# Mutants of a minibinder against an Edwardsiella DNA breaking-rejoining protein

The target is a DNA breaking-rejoining protein from Edwardsiella.

Target sequence: MPSPFTQFAALLDALTQARMGERVQINGLPYCAVPATSPALFGAVEAELTTLMIFSAAYRPQRDDEVVWQGAEYRVARYHRQNGKYVIQLEPQ

Starting binder sequence: SEREDRRQIREIRRGLRRLLRYLRENGEDPREVRDIIRGLEERIRIARAFPDIAEFVVEFFEETLETLRRNLPELVRLHREAQAAANN

Backbone model:
């Protein structure tokens, strides 16, 4: 039986994906992502890094993974885990 | 739909009550609660920047965050008491 943490996180994630999720492709495979970068920050000079939280337990990040998001191509520069999910930082190609 | 979102919210509230009961009963390290709090702070920040998201969803994330923050000191205290008992 999953822990109460895992159960609660999964319920929160379902709502988050339904209301904030976007489709991305990583190495040609589809995933659901939530952008971490605020549109208000896109209006500032610090909008050079895009960060995506990937809502898939199957995703195993590697540096230089090829990402297509919103019609633009990126590669994974860095990644870390947060709440049992991977957060990837993207560089434009 | 909004109806489906409200059903999901009810399920999350039930899940939150179960999580808090579990932590209180077991004195488990609430480290993962801190991670959930940080994740909620980020989700709220992102959601407020997107005008398409329904306000009741943002308010729900805020409610959940406040509940976790309010309960965290008790959870930390209970964990310390459990550690002290285990180390005797």
């Amino acid at each position: 039986m999953p822990s109460p943490f895992t159960q609660f996180a999964a319920l929160l994630d379902a709502l988050t994906q339904a209301r904030m999720g976007e489709r991305v492709q990583i190495n040609g495979l589809p995933y659901c992502a939530v952008p971490a970068t605020s549109p208000a920050l896109f209006g500032a000079v610090e909008a050079e890094l895009t960060t995506l939280m990937i809502f898939s337990a199957a995703y195993r990040p590697q540096r230089d993974d090829e990402v297509v998001w919103q019609g633009a191509e990126y590669r994974v520069a860095r990644y870390h885990r947060q709440n049992g999910k991977y957060v990837i930082q993207l560089e434009p190609q | 739909s909004e109806r489906e979102d409200r059903r999901q919210i009810r399920e999350i509230r039930r899940g939150l009550r179960r999580l808090l009961r579990y932590l209180r009963e077991n004195g488990e390290d609430p480290r993962e609660v801190r991670d959930i709090i940080r994740g909620l702070e980020e989700r709220i920040r992102i959601a407020r920047a997107f005008p398409d998201i329904a306000e009741f969803v943002v308010e729900f994330f805020e409610e959940t965050l406040e509940t976790l923050r309010r309960n965290l000191p008790e959870l930390v205290r209970l964990h310390r008491e459990a550690q002290a008992a285990a180390n005797n």

All structures are modeled, and every binding outcome is a prediction drawn from them rather than a measurement.

## E11V

The first mutant carries E11V in helix 1 of the binder, where the glutamate only grazes target L11. The mutation is computed to be neutral relative to the starting design and is not kept. Valine rests against that leucine, and binder I46 gains a contact with target P35, but the added nonpolar contact appears too minor to matter.

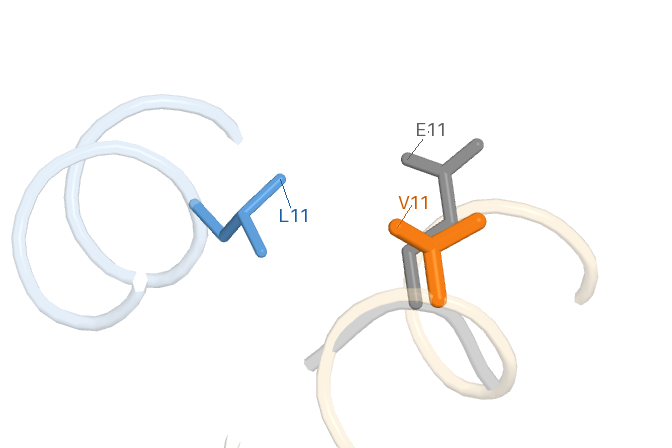
E11V beside target L11, with the old side chain in gray, the new one in orange and the target in blue. The close-ups each come from a single predicted structure, whose polar contacts are dashed; the text counts only contacts that most of the models share.

## F61W

Binder F61, in helix 3, lies against target L12, L15 and M20, and F61W enlarges its ring. This change is computed to be neutral, so the starting design stands. Tryptophan retains target L15 and M20 but loses L12, while binder A47 parts from target M20. The hydrophobic patch seems to accept a larger aromatic group without rewarding it.

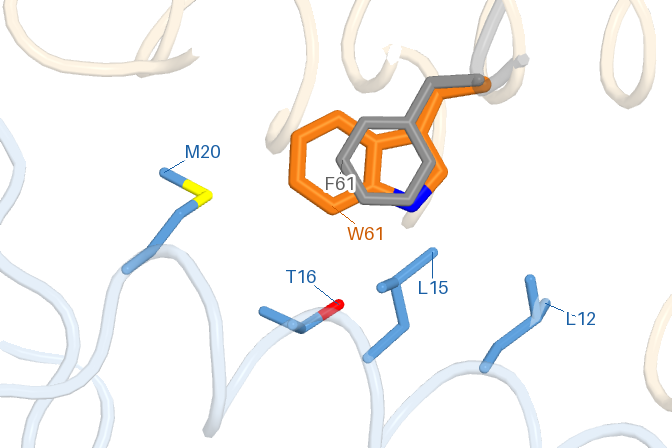
F61W with target L12, L15, T16 and M20.

## F61R

F61R replaces the same ring, in contact with target L12, L15 and M20, with a flexible, positively charged side chain. The mutation is computed to be unfavorable and is discarded. Arginine makes only faint contact with target L15, T16 and M20. Taken with the tolerance for tryptophan, this suggests that the site needs a broad nonpolar surface and poorly accommodates a charge.

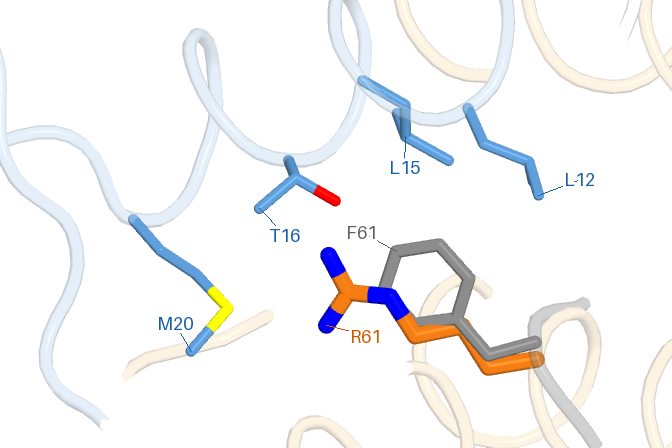
F61R with target L12, L15, T16 and M20.

## D5T and I36T

This mutant combines D5T in helix 1 with I36T in helix 2. Binder D5 lies against target R19 and forms a salt bridge with it, while binder I36 contacts target F8. Together the mutations are computed to be favorable, and the mutant becomes the best design so far.

Binder T5 still touches target R19, without the salt bridge, and T36 only skims target F8, L12 and N83. Elsewhere, binder I46 gains contact with target V34. These mostly lighter contacts do not readily explain the gain, and neither mutation can be credited alone.

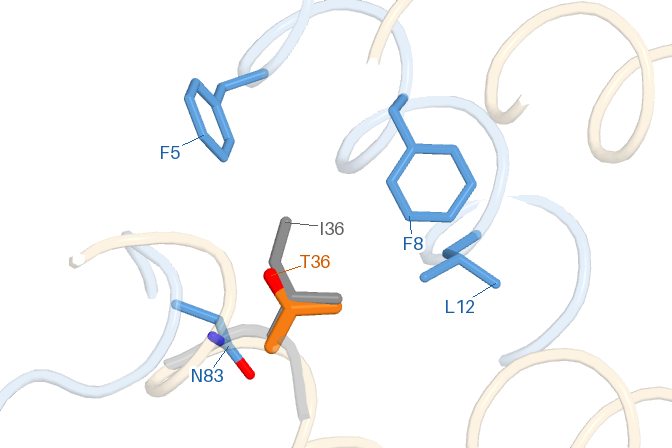
I36T with target F5, F8, L12 and N83.

## L16M and E32L

L16M alters a helix 1 leucine that contacts target F8, and E32L a helix 2 glutamate that lies against target F5. Relative to the best design so far, the pair is computed to be neutral and is not retained. Each new side chain meets the same phenylalanine as its predecessor. The aliphatic part of the glutamate may already supply what leucine offers, although opposing effects of the two mutations cannot be excluded.

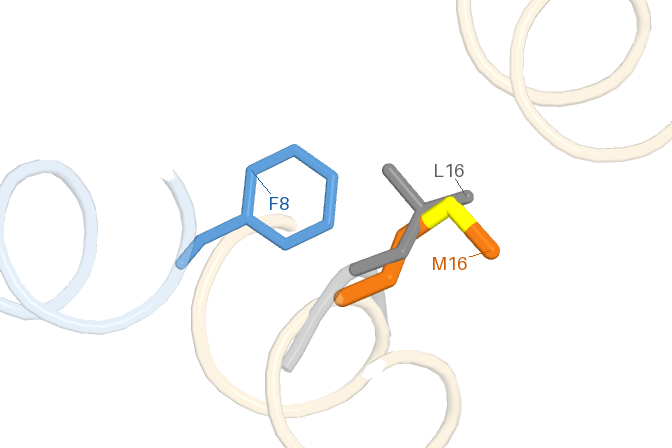
L16M beside target F8.

## V33T

In helix 2, V33T swaps a methyl group for a hydroxyl on a residue that touches target F5. The computed effect is neutral, and valine stays. Threonine has less contact with the ring, while binder R45 gains a hydrogen bond to the backbone of target T37. The two changes may offset each other, or both may be minor.

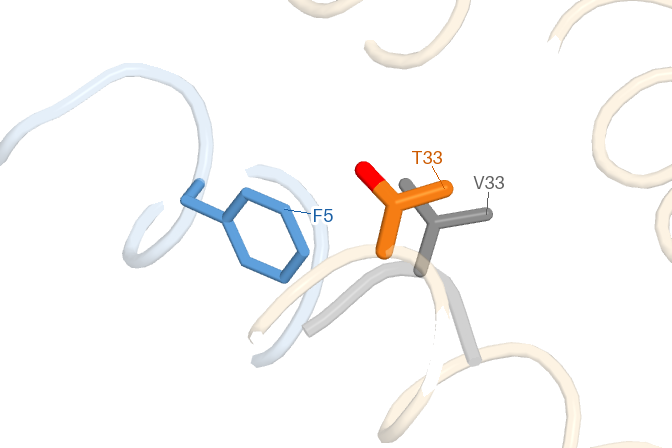
V33T beside target F5.

## E11L and D35T

E11L changes the helix 1 glutamate at the fringe of target L11. It is paired with D35T in helix 2, where the aspartate sits against target N83 and hydrogen-bonds to it, including through the backbone. The combination is computed to be neutral and is set aside. The new leucine settles against target L11, and threonine keeps contact with target N83 but loses the hydrogen bonds. A nonpolar gain may balance a polar loss, or neither site may contribute much.

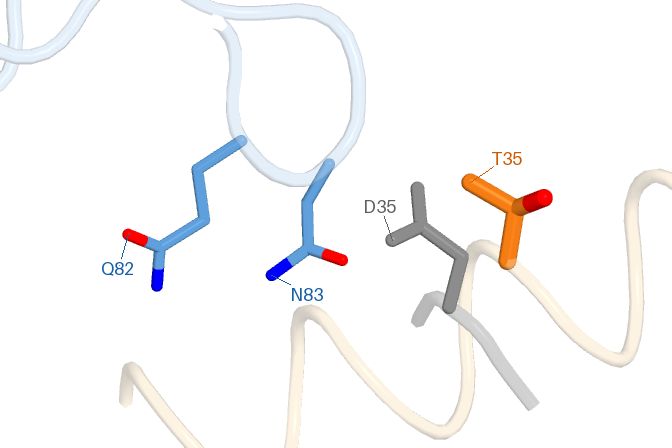
D35T with target Q82 and N83.

## E42T

Binder E42, in helix 2, has only a glancing contact with target A36. E42T, which shortens the side chain and removes its charge, is computed to be neutral and is not carried forward. Threonine lies near target A36, M53 and Q82 without engaging them closely, as might be expected of a peripheral position.

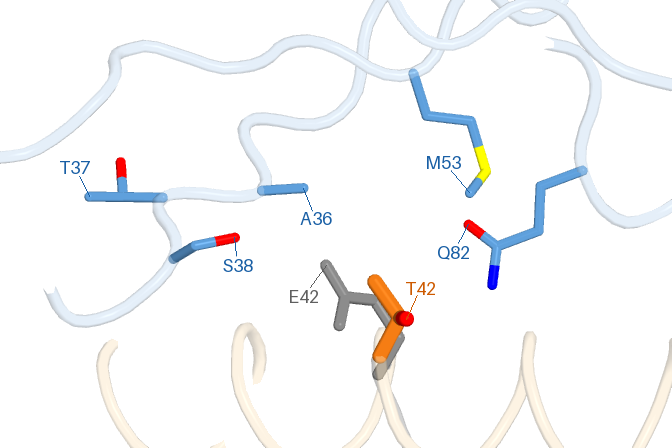
E42T with target A36, T37, S38, M53 and Q82.

## R43I

R43I places a branched hydrophobic residue in helix 2. The original arginine forms a salt bridge with target D13 and both touches and hydrogen-bonds to target T16, while lying close to the positive charge of target K85. The mutation is computed to be favorable and joins D5T and I36T in the best design so far.

Isoleucine fits against target T16 and M20, and binder F61 now also reaches T16. Binder D35 loses its backbone hydrogen bond to target N83, and binder F50 loses contact with target P35. Nonpolar packing and relief of charge repulsion probably outweigh the lost polar bonds, whose value is reduced by the cost of removing water from charged groups.

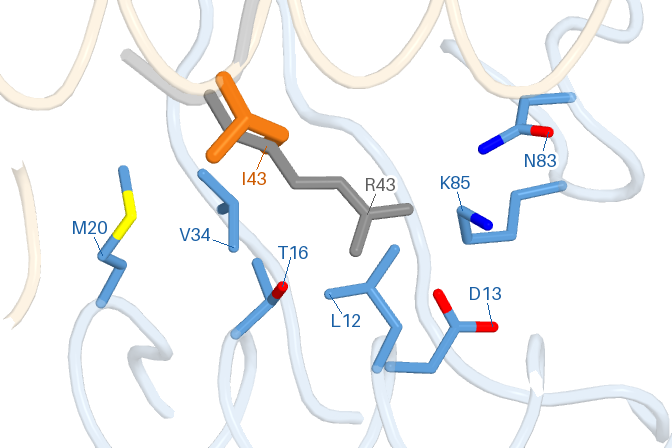
R43I with target L12, D13, T16, M20, V34, N83 and K85.

## L19G

L19G removes a helix 1 side chain that spans target P4, F5 and F8. The mutation is computed to be neutral, and leucine is retained. Glycine keeps only marginal contact with target P4 and F5, and binder A47 loses target M20. However, binder Y22 now meets target S3, and binder E32 touches and hydrogen-bonds to target T6. These neighboring contacts may compensate for the missing leucine.

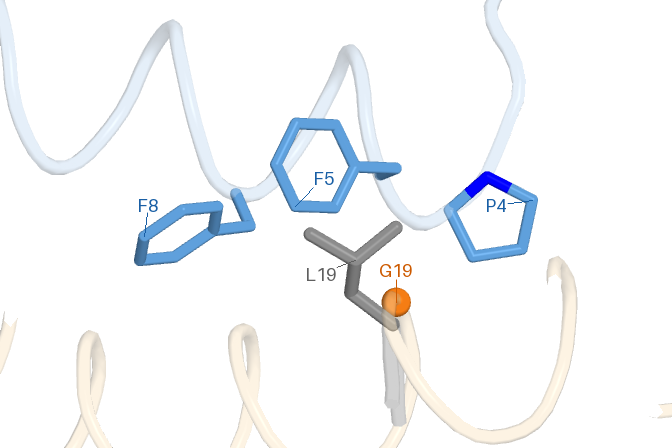
L19G with target P4, F5 and F8.

## E42M

In the best design so far, E42 of helix 2 lightly brushes target A36, M53 and Q82. E42M substitutes a long nonpolar side chain. It is computed to be neutral and is not adopted. The methionine makes firmer contact with target M53, yet the similar outcomes for glutamate, threonine and methionine suggest that little depends on this position.

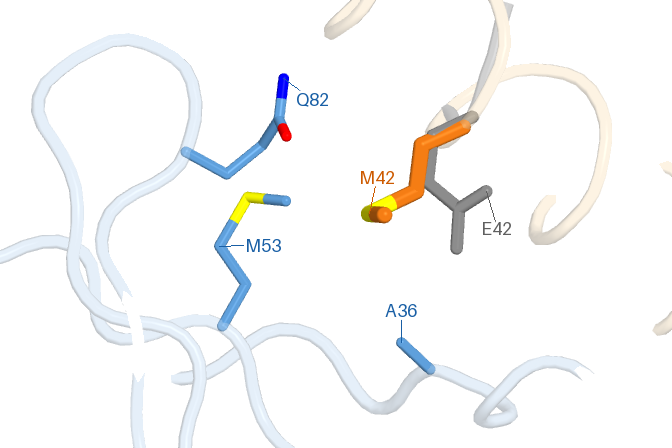
E42M with target A36, M53 and Q82.

## F50R

F50R falls in the binder loop between helices 2 and 3, where the phenylalanine now has no consistent contact with the target. This substitution is computed to be favorable, and the best design so far takes it up alongside D5T, I36T and R43I. Arginine lies along target M20 and hydrogen-bonds to its backbone. The gain plausibly reflects both parts of the side chain: an aliphatic stem that covers the methionine and a polar tip that can donate to a main-chain carbonyl.

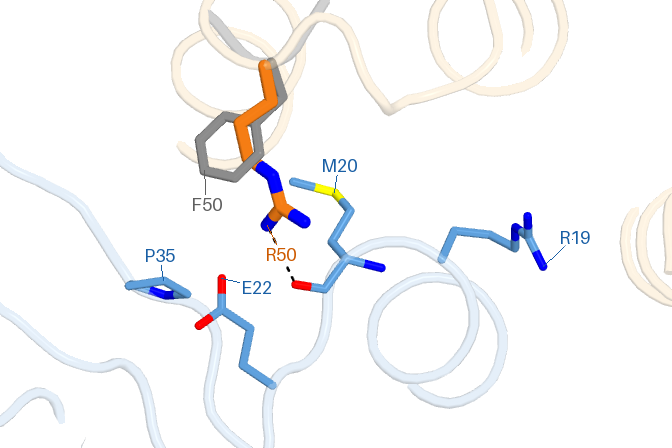
F50R with target R19, M20, E22 and P35.

## E11V in the F50R background

E11V is now made in the updated design, where the helix 1 glutamate still makes scant contact with target L11. Once more it is computed to be neutral and is left out. Valine meets that leucine, and binder I43 gains target M53. As in the earlier mutants at this position, covering target L11 more fully seems to add little.

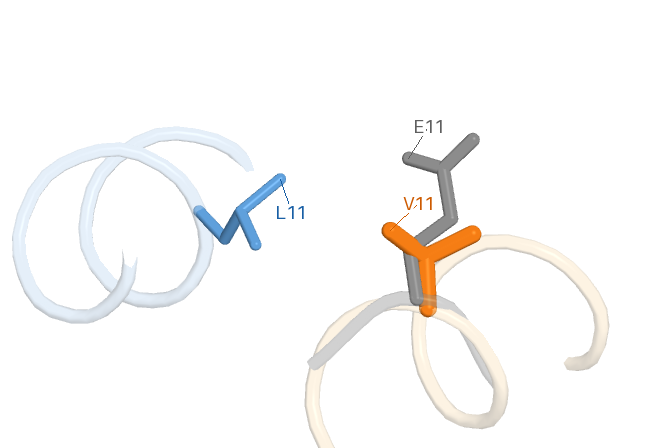
E11V beside target L11.

## L19V and G39Y

L19V shortens the helix 1 leucine that contacts target P4, F5 and F8, while G39Y adds a large ring in helix 2, where glycine just reaches target N83. The double mutant is computed to be neutral, and neither change is kept.

Valine preserves the leucine's partners. Tyrosine contacts target L12, M53, N83 and K85 and hydrogen-bonds to target D13 and T16. The contacts alone do not explain the absence of a gain; the cost of burying polar groups, or the smaller side chain at binder position 19, might cancel a benefit.

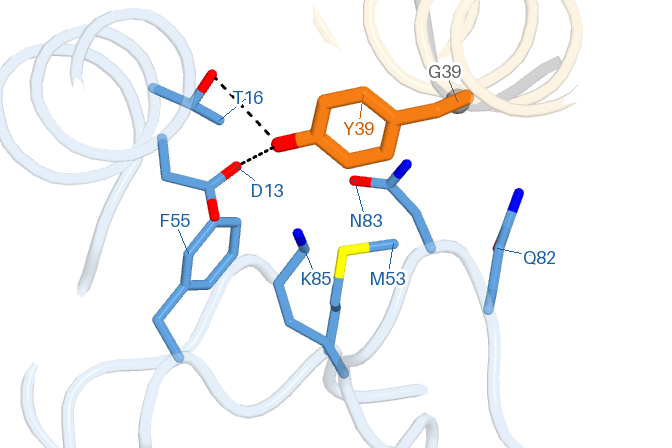
G39Y with target D13, T16, M53, F55, Q82, N83 and K85.

## V33L

V33L lengthens a helix 2 residue that, in the best design so far, has only slight contact with target F5. The outcome is computed to be neutral, so valine remains. Leucine reaches the ring more fully, and binder I43 picks up target M53. With threonine also tolerated, close contact from binder position 33 appears dispensable.

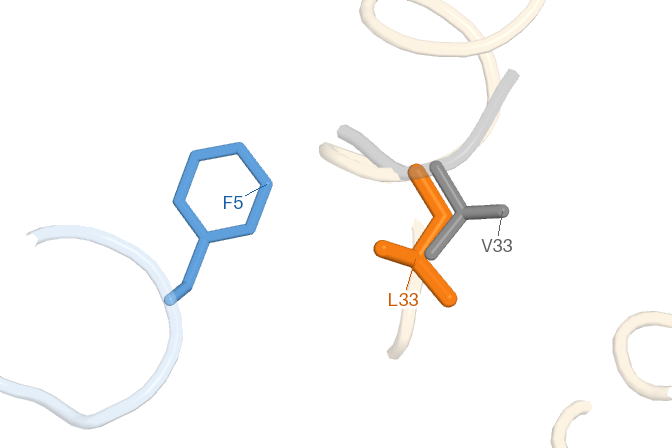
V33L beside target F5.

## D35S

Binder D35, in helix 2, is by now only loosely in touch with target N83, and D35S makes it smaller and uncharged. The mutation is computed to be neutral and is not incorporated. Serine hydrogen-bonds to target N83, and binder I43 again gains target M53. The new bond may do little more than replace one with water.

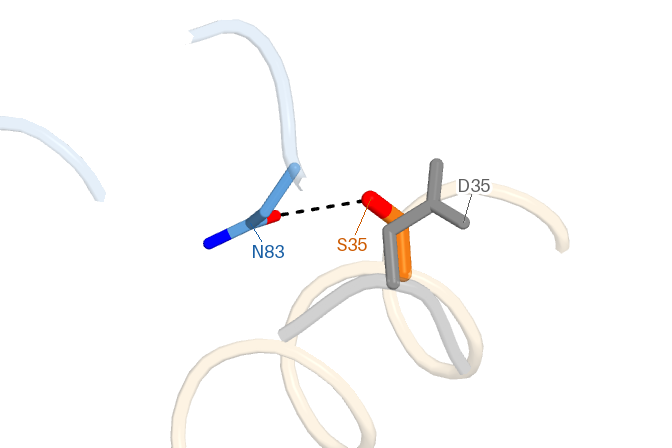
D35S beside target N83.

## The design with D5T, I36T, R43I and F50R

The best design overall carries D5T, I36T, R43I and F50R. It is computed to be far more favorable than the starting design, and its interface is predicted with confidence.

Final binder sequence: SERETRRQIREIRRGLRRLLRYLRENGEDPREVRDTIRGLEEIIRIARARPDIAEFVVEFFEETLETLRRNLPELVRLHREAQAAANN

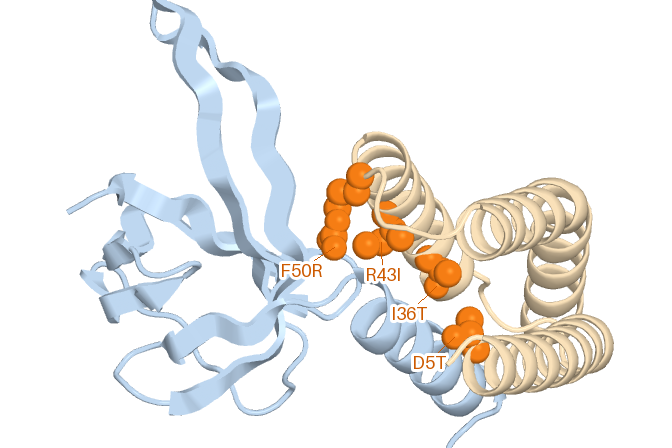
The final complex, with the target in pale blue, the binder in pale orange and the side chains that differ from the start as orange spheres.

## What the predictions favor against this target

The predictions favor a largely nonpolar binder face over the target's helical surface from P4 to M20. At one end, binder L16, L19, Y22 and E32 cover target P4, F5 and F8. In the middle, binder I12 spans target F8, L11, L12 and L15, supported by binder Q8, L40 and F60. At the other end, binder T5 and V57 meet target R19, while binder I43, I46, A47, R50, I53 and F61 surround target M20.

The clearest preferences lie around target T16 and M20. Binder position 61 suits an aromatic side chain, either phenylalanine or tryptophan. Position 43 favors hydrophobic isoleucine over arginine, even at the expense of a salt bridge, and loop position 50 favors an arginine that reaches the target backbone. Threonines at binder positions 5 and 36 are favored as a pair, with their separate roles unresolved.

Positive charge is best avoided at binder position 61, which faces a hydrophobic patch, and probably at position 43, near target K85. The variants tried at binder positions 11, 16, 19, 32, 33, 35, 39 and 42 leave predicted binding about unchanged, even when they add contacts. The predictions chiefly favor nonpolar enclosure of target M20, with a hydrogen-bond donor placed to reach its backbone.